# A nanobody against a Streptomyces DUF6299 domain-containing protein

Target sequence: MTETVTVDAPARLAADGNVTVSGTYRCADSKGPTFVSSSIGQKDSTNRYAIGGTVAECDGKVHRWENKSKPAPATLKRGKADVEATIVELRPMEGLGGLPLPHFHAALKKNVTLSKA

Starting nanobody: QVQLVESGGGLVQAGGSLKVSCAASGRTSSIYPMAWFRQAPGKEREFVSGIDRDGSTYYADSVKGRFTISRDNTKNTVSLQMDSLKPEDTAVYYCAALDLAEVVLRGPRGFSYWGQGTQVTVSS

This is the structural model for those sequences.
Amino acid sequence: MTETVTVDAPARLAADGNVTVSGTYRCADSKGPTFVSSSIGQKDSTNRYAIGGTVAECDGKVHRWENKSKPAPATLKRGKADVEATIVELRPMEGLGGLPLPHFHAALKKNVTLSKA
Amino acid sequence: QVQLVESGGGLVQAGGSLKVSCAASGRTSSIYPMAWFRQAPGKEREFVSGIDRDGSTYYADSVKGRFTISRDNTKNTVSLQMDSLKPEDTAVYYCAALDLAEVVLRGPRGFSYWGQGTQVTVSS
């Protein structure tokens, strides 16, 4: 079974500065809390902005994710952007007494248009 | 980058107590989890205790009930209180930290930063 995450085009920028990104995901065999994390960047900025997170259900089935947040400072503008989405688990490590470390199930970086919401 | 500096090591008799501390400096906003490891002469380095970003604590079986990890986020310091010390606890104790920003670049490989260590010696 192939674990996947996709990113819808376009991403949305609301008048109040909220950014919404979305897509689908599929994962399996998760042992700890698992999330779809996303970030967005534009080539005329050196910064990337984290856009929310969705709790992931890793049951082998396809689900949708949607992340929304208002980056601070808000320097994003409509136009070309790239979104990176990852399925990340905080996996308990037996050799570390159960201390959770990040484990990536899937990742995708996609060029999108950041459009008026 | 991040620097980790351990302190508090020393010589103590078996049954005694000692507290070691790890001060983090530099770009510290993303350096969790943090952990203590130890290495005795001729042995591989082993996990002792860790603390994650939400403050949950973790221990190797060999130290549970005797060691307590804690943190002070206002001083960027993680401490290990070691009670009921045994000669087998003799080792150099190392502080380690994971840089979450580096995980994006390299994946889950282990800890990004390590201190130089502090010696703990437990005499019988």

The site spans a loop and strand of the target from Leu96 to Phe104, together with the neighboring sheet. At the start, the binder's framework residues Phe37 and Phe47 rest on target Leu96, and its CDR1 residue Pro33 meets target Leu99 and Leu101. Binder Tyr58 in CDR2 lies along target Gly97 to Pro100, while CDR3 covers target Pro102 and Phe104.

All structures and effects on binding here are computed, not measured. Numbering is sequential along each chain rather than by an antibody scheme. Mutations are always in the binder, and each variant is made from and compared with the current lead, initially the starting nanobody.

## CDR2 and the CDR3 side of the site

Lysine in place of Gly50, with valine in place of Leu98, seems to hurt predicted binding badly. Gly50 only grazes target Leu99, and Leu98 rests on target Pro102. The variant has no reliable pose and is dropped. A long, charged side chain may not fit at position 50, but the two mutations cannot be separated.

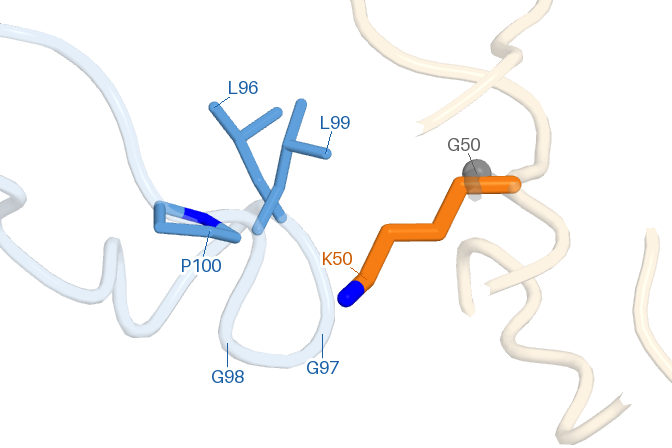
Lysine in place of Gly50 near target Leu96 to Pro100, with the old side chain gray, the new one orange and target residues blue, as in every close-up. Only one of the repeated predictions is pictured each time, with dashes for its possible hydrogen bonds; the description keeps to bonds found in a majority of the models.

The variant with leucine in place of Asp52 and arginine in place of Val104 is predicted to lose affinity. Both old residues make only glancing contact. Leu52 now presses on target Pro100, and Arg104 forms a salt bridge with target Glu84. These favorable-looking contacts do not explain the loss, and neither mutation is kept.

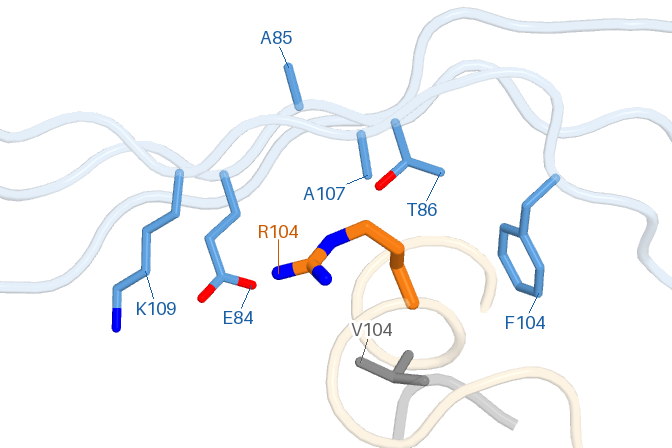
Arginine in place of Val104, with target Glu84, Thr86, Phe104 and Lys109.

With leucine in place of both Tyr58 and Phe111, computed affinity sinks far below the current lead's. Tyr58 covers target Gly97 to Pro100, whereas Phe111 just brushes target Leu96 and Leu99. No dependable pose emerges, and the pair is discarded. Losing the flat ring against the target's glycines is a plausible cause.

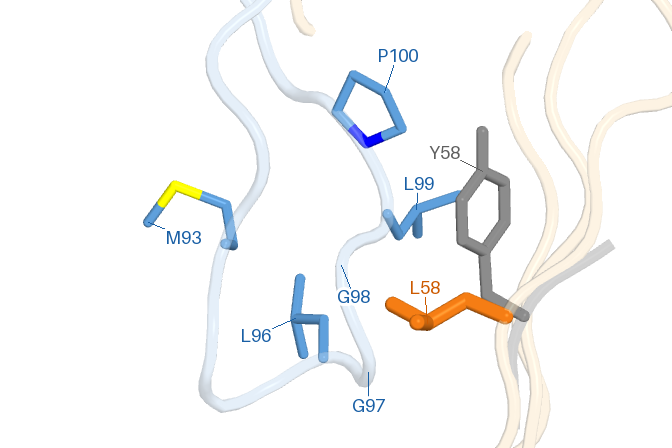
Leucine in place of Tyr58, laid onto the earlier pose, with target Leu96 to Pro100.

With phenylalanine in place of Tyr59, predicted affinity hardly moves. Either ring only skims target Gly97, so the hydroxyl appears to matter little. Tyr59 stays.

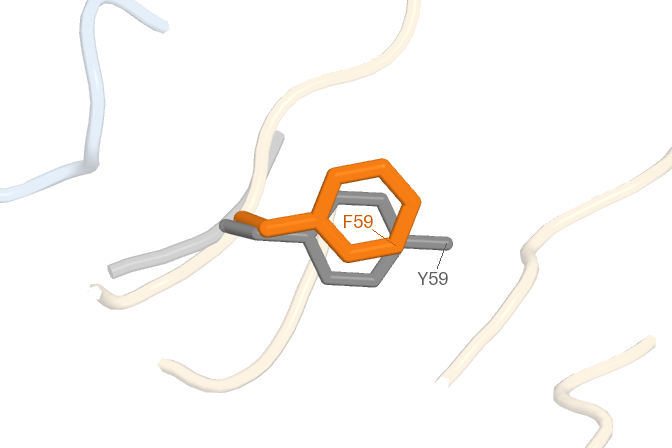
Phenylalanine in place of Tyr59, with no target residue close enough to draw.

Tyrosine in place of Ile51, with histidine in place of Tyr58, renders the modelled binder about as sticky as before. Position 51 stays at the fringe of target Leu99. His58 gives up target Pro100 but still lies on target Gly97 to Leu99, hydrogen bonding to the backbone of Gly97 and Leu99. A smaller, polar ring seems an adequate substitute, though the current lead is unchanged.

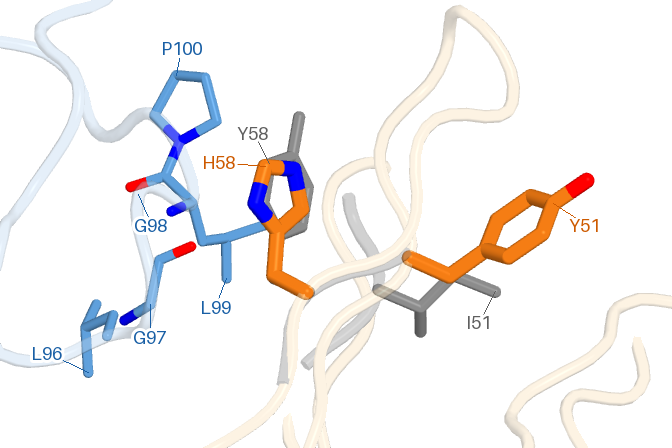
Histidine in place of Tyr58 and tyrosine in place of Ile51, with target Leu96 to Pro100.

## Around the target's Leu99 and Pro100

Swapping in valine in place of both Pro33 and Arg109 is expected to leave a stronger binder. Val33 keeps proline's contact with target Leu99 but not with Leu101, and position 109 has no steady contact before or after. Binder Tyr32 gains target Leu90 and Pro100, and binder Phe47 gains target Leu99. Meanwhile, binder Phe37 leaves target Leu96 and binder Tyr58 leaves target Gly97. The benefit may come from this repacking, which cannot be assigned to either mutation. The variant becomes the current lead.

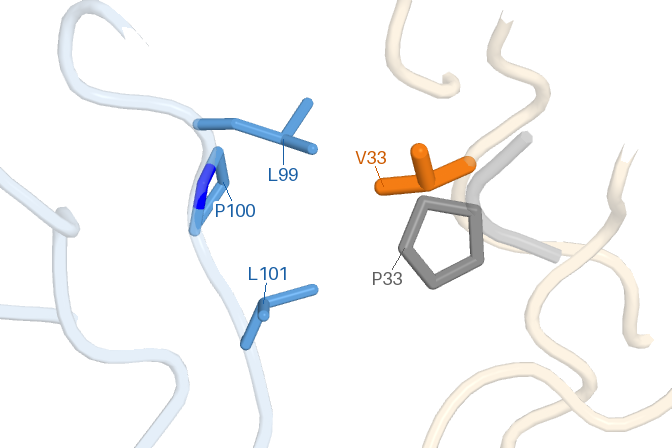
Valine in place of Pro33, with target Leu99, Pro100 and Leu101.

Phenylalanine in place of Gly50, with lysine in place of Phe111, seems to damage predicted binding severely. In the current lead, Gly50 sits at the edge of target Leu99 and Phe111 rests on target Leu101. The variant yields no trustworthy pose and is dropped. Crowding at position 50, a charge beside the target's leucine, or both could be responsible.

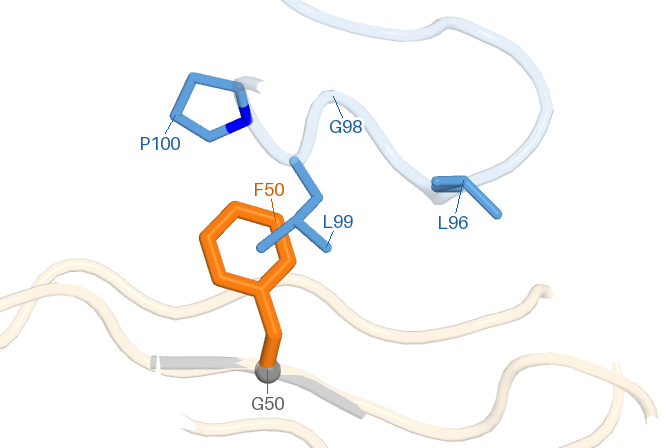
Phenylalanine in place of Gly50, laid onto the earlier pose, with target Leu96, Gly98, Leu99 and Pro100.

The variant with glutamine in place of Tyr58 and valine in place of Leu98 is expected to lose affinity. Gln58 trades target Pro100 for Gly97, Val98 still meets target Pro102, and binder Phe37 regains target Leu96. Glutamine lacks a ring and valine is shorter than leucine, so either may cover its patch less well. Neither is kept.

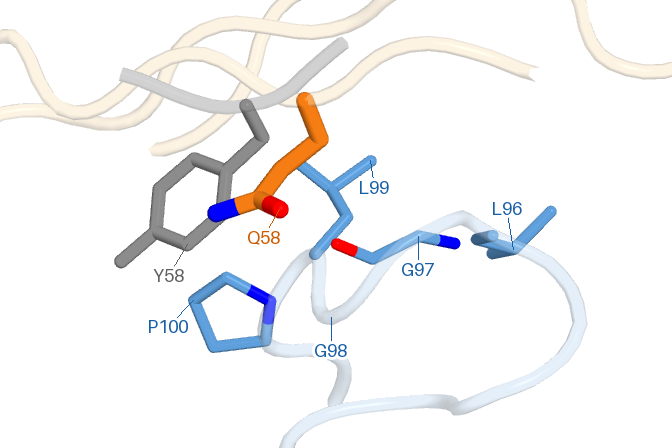
Glutamine in place of Tyr58, with target Leu96 to Pro100.

With phenylalanine in place of Tyr32, predicted affinity stays roughly level with the current lead's. Both rings lie against target Leu90 and Pro100, suggesting that the ring does the work rather than the hydroxyl. Tyr32 remains.

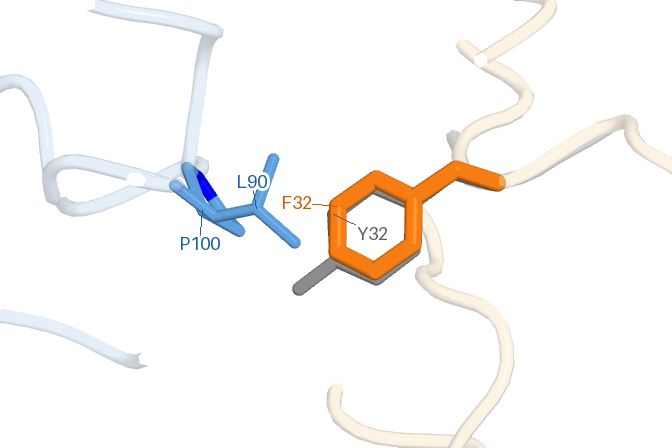
Phenylalanine in place of Tyr32, with target Leu90 and Pro100.

With glutamate in place of Tyr32 and tryptophan in place of Leu105, computed affinity moves downward. Glu32 loses the hold on target Leu90 and Pro100, nonpolar partners ill suited to a carboxylate. Trp105 abandons leucine's contacts with target Arg48 and Tyr49 and merely brushes target Glu84 and Phe104. The pose shifts, and binder Val33 comes off target Leu99. Either mutation could be the cause, and both are dropped.

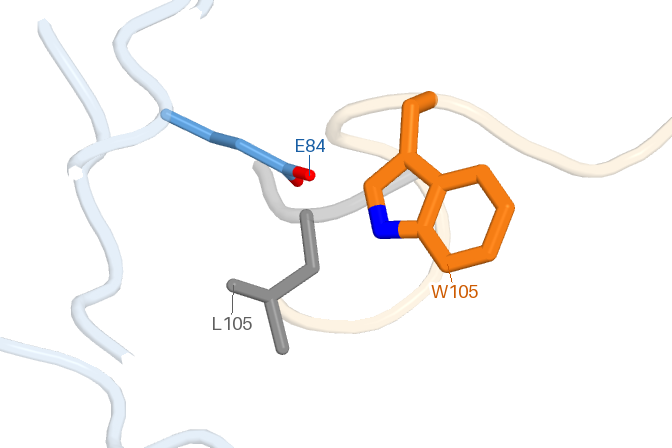
Tryptophan in place of Leu105 near target Glu84, with the old binder laid onto the new pose.

## CDR3 on the target's sheet

Aspartate in place of Val103 renders the modelled binder less sticky. Valine sits on target Pro102 and Phe104, while aspartate finds no steady partner. As the pose shifts, binder Val104, Leu105 and Pro108 lose target Ser37, Arg48 and Phe104, respectively. This single mutation suggests that a nonpolar residue here helps seat the whole loop, and Val103 stays.

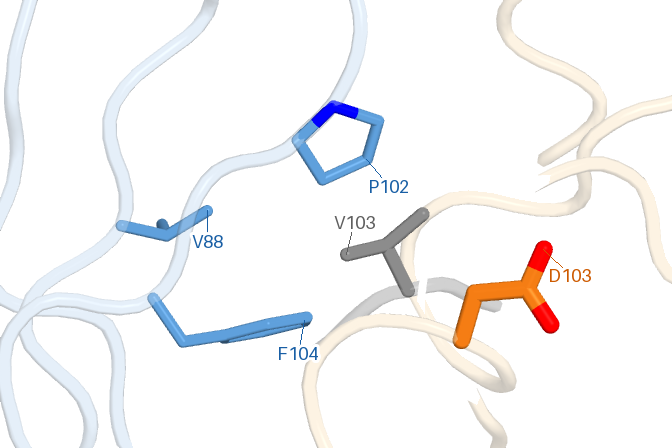
Aspartate in place of Val103, with target Val88, Pro102 and Phe104.

Swapping in methionine in place of Ala101 and leucine in place of Phe111 is predicted to give a stronger binder. Methionine reaches target Ala50, where alanine has no lasting contact, and Leu111 takes over the ring's contact with target Leu101. The added reach may explain the gain, though neither mutation is isolated. Both enter the current lead. Leucine's acceptance here points to Leu58 as the problem in their earlier pairing, albeit on a different background.

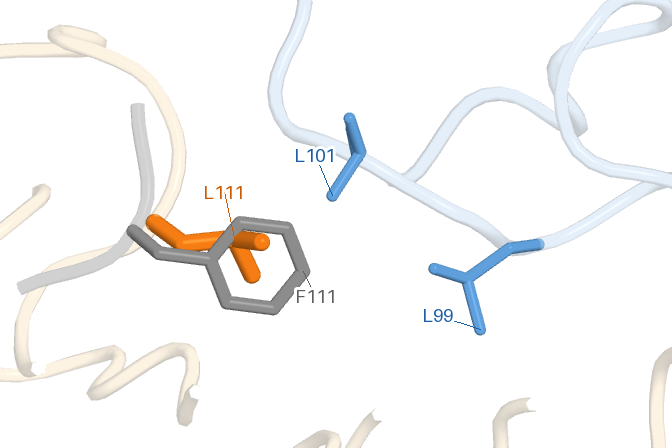
Leucine in place of Phe111, with target Leu99 and Leu101.

Tyrosine in place of Gly107 seems to help predicted binding. Glycine hardly reaches target Phe104, whereas tyrosine lies across target Glu84, Thr86 and Phe104 and hydrogen bonds to Glu84. Binder Val33 gains target Pro100 and binder Val103 gains target Val88, while binder Pro108 loses target Phe104. The side chain probably covers sheet surface that glycine leaves bare, and it is carried forward.

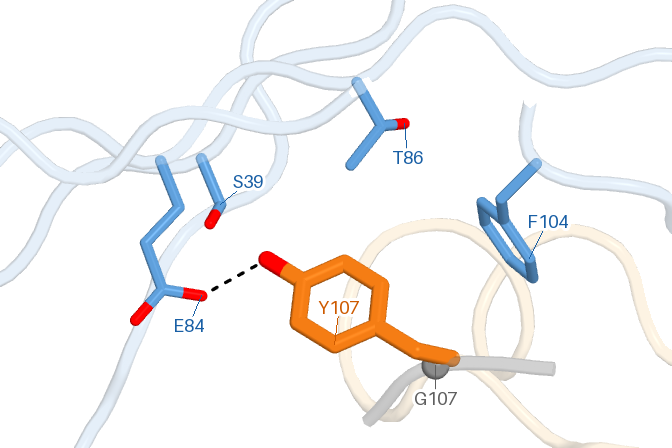
Tyrosine in place of Gly107, with target Ser39, Glu84, Thr86 and Phe104.

The variant with alanine in place of Leu105 and isoleucine in place of Tyr107 is predicted to lose a great deal of affinity. Alanine loses leucine's contacts with target Arg48 and Ala50. Isoleucine gives up the hydrogen bond and the sheet packing, only grazing target Phe104. Stripping both patches at once probably explains the size of the drop, and the pair is discarded.

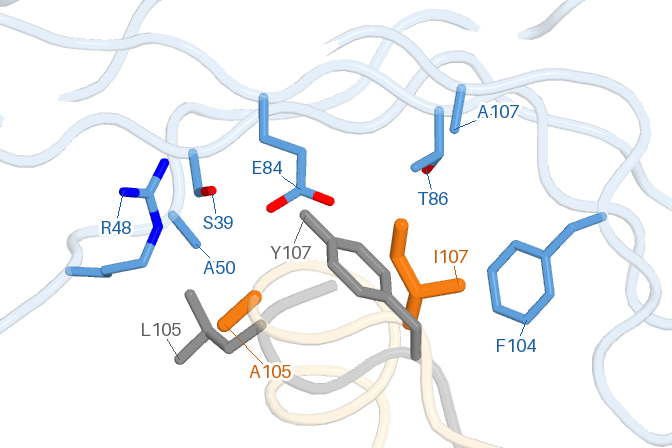
Isoleucine in place of Tyr107 and alanine in place of Leu105, with target Arg48, Ala50, Glu84, Thr86 and Phe104.

With methionine in place of Pro108, computed affinity rises above the current lead's. Both residues only skim target Pro102 and Phe104, so direct contact does not explain it. Binder Val109 now meets target Phe104, while binder Val103 leaves target Val88 and binder Val104 leaves target Ala50. Removing proline's backbone constraint may let the loop settle differently. Met108 joins the current lead.

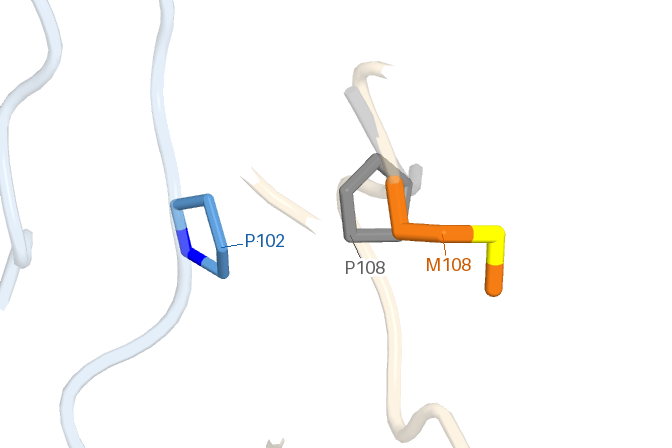
Methionine in place of Pro108, with target Pro102.

With aspartate in place of Tyr107, predicted affinity barely moves. Aspartate keeps contact with target Phe104 but loses Thr86 and replaces the hydrogen bond to target Glu84 with a nearby like charge. Binder Val104 and Leu105 gain target Ala50 and Tyr49, respectively, which may compensate. The hydrogen bond therefore looks dispensable in this background, though Tyr107 stays.

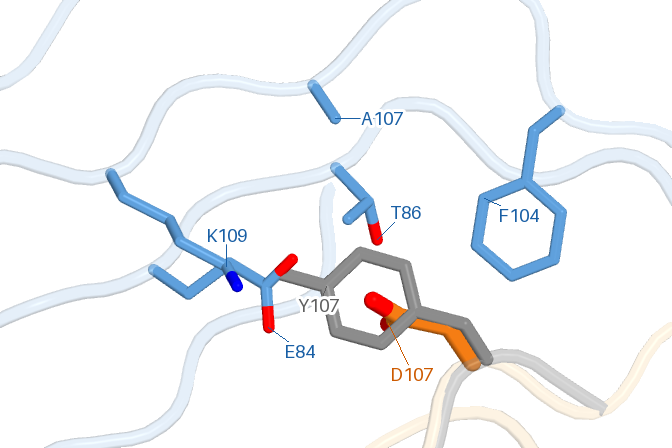
Aspartate in place of Tyr107, with target Glu84, Thr86, Phe104, Ala107 and Lys109.

## What the target wants

The best design carries Val33, Met101, Tyr107, Met108, Val109 and Leu111. It is predicted to bind far better than the starting nanobody, with a confidently modelled interface.

Final sequence: QVQLVESGGGLVQAGGSLKVSCAASGRTSSIYVMAWFRQAPGKEREFVSGIDRDGSTYYADSVKGRFTISRDNTKNTVSLQMDSLKPEDTAVYYCAALDLMEVVLRYMVGLSYWGQGTQVTVSS

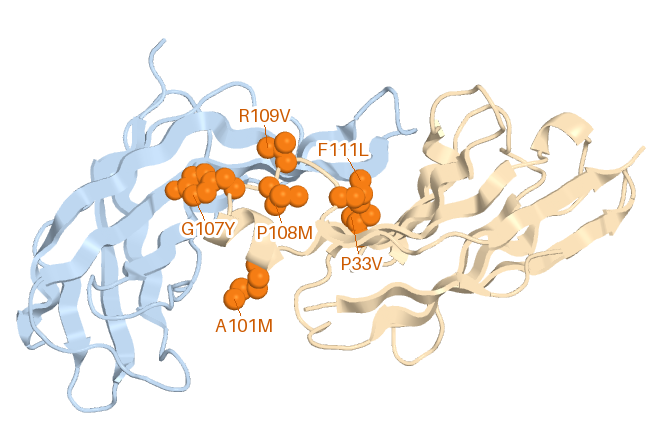
The final complex, with the target pale blue, the binder pale orange and side chains that differ from the start as orange spheres.

The predictions favor a largely nonpolar grip on the target's Leu96 to Phe104 stretch. They favor a ring at binder position 58 along target Gly97 to Pro100, and tyrosine or phenylalanine at binder position 32 against target Leu90 and Pro100. Binder Val33, Phe47 and Leu111 cover the target's leucines, while binder Leu98, Val103 and Val109 cover target Pro102 and Phe104.

On the sheet, the favored design puts binder Leu100 on target Leu90, binder Val104 on target Ser37, and binder Met101 and Leu105 around target Ala50. Binder position 107 appears to want a side chain that reaches target Phe104, with tyrosine and aspartate faring alike, and methionine is preferred to proline at 108.

The clearest thing to avoid is aspartate at binder position 103. Bulk at 50, leucine or glutamine at 58, charge at 32 or 111, and replacing Leu98 or Leu105 are also disfavored, though only on the evidence of paired mutations. A salt bridge to target Glu84 does not guarantee a predicted gain.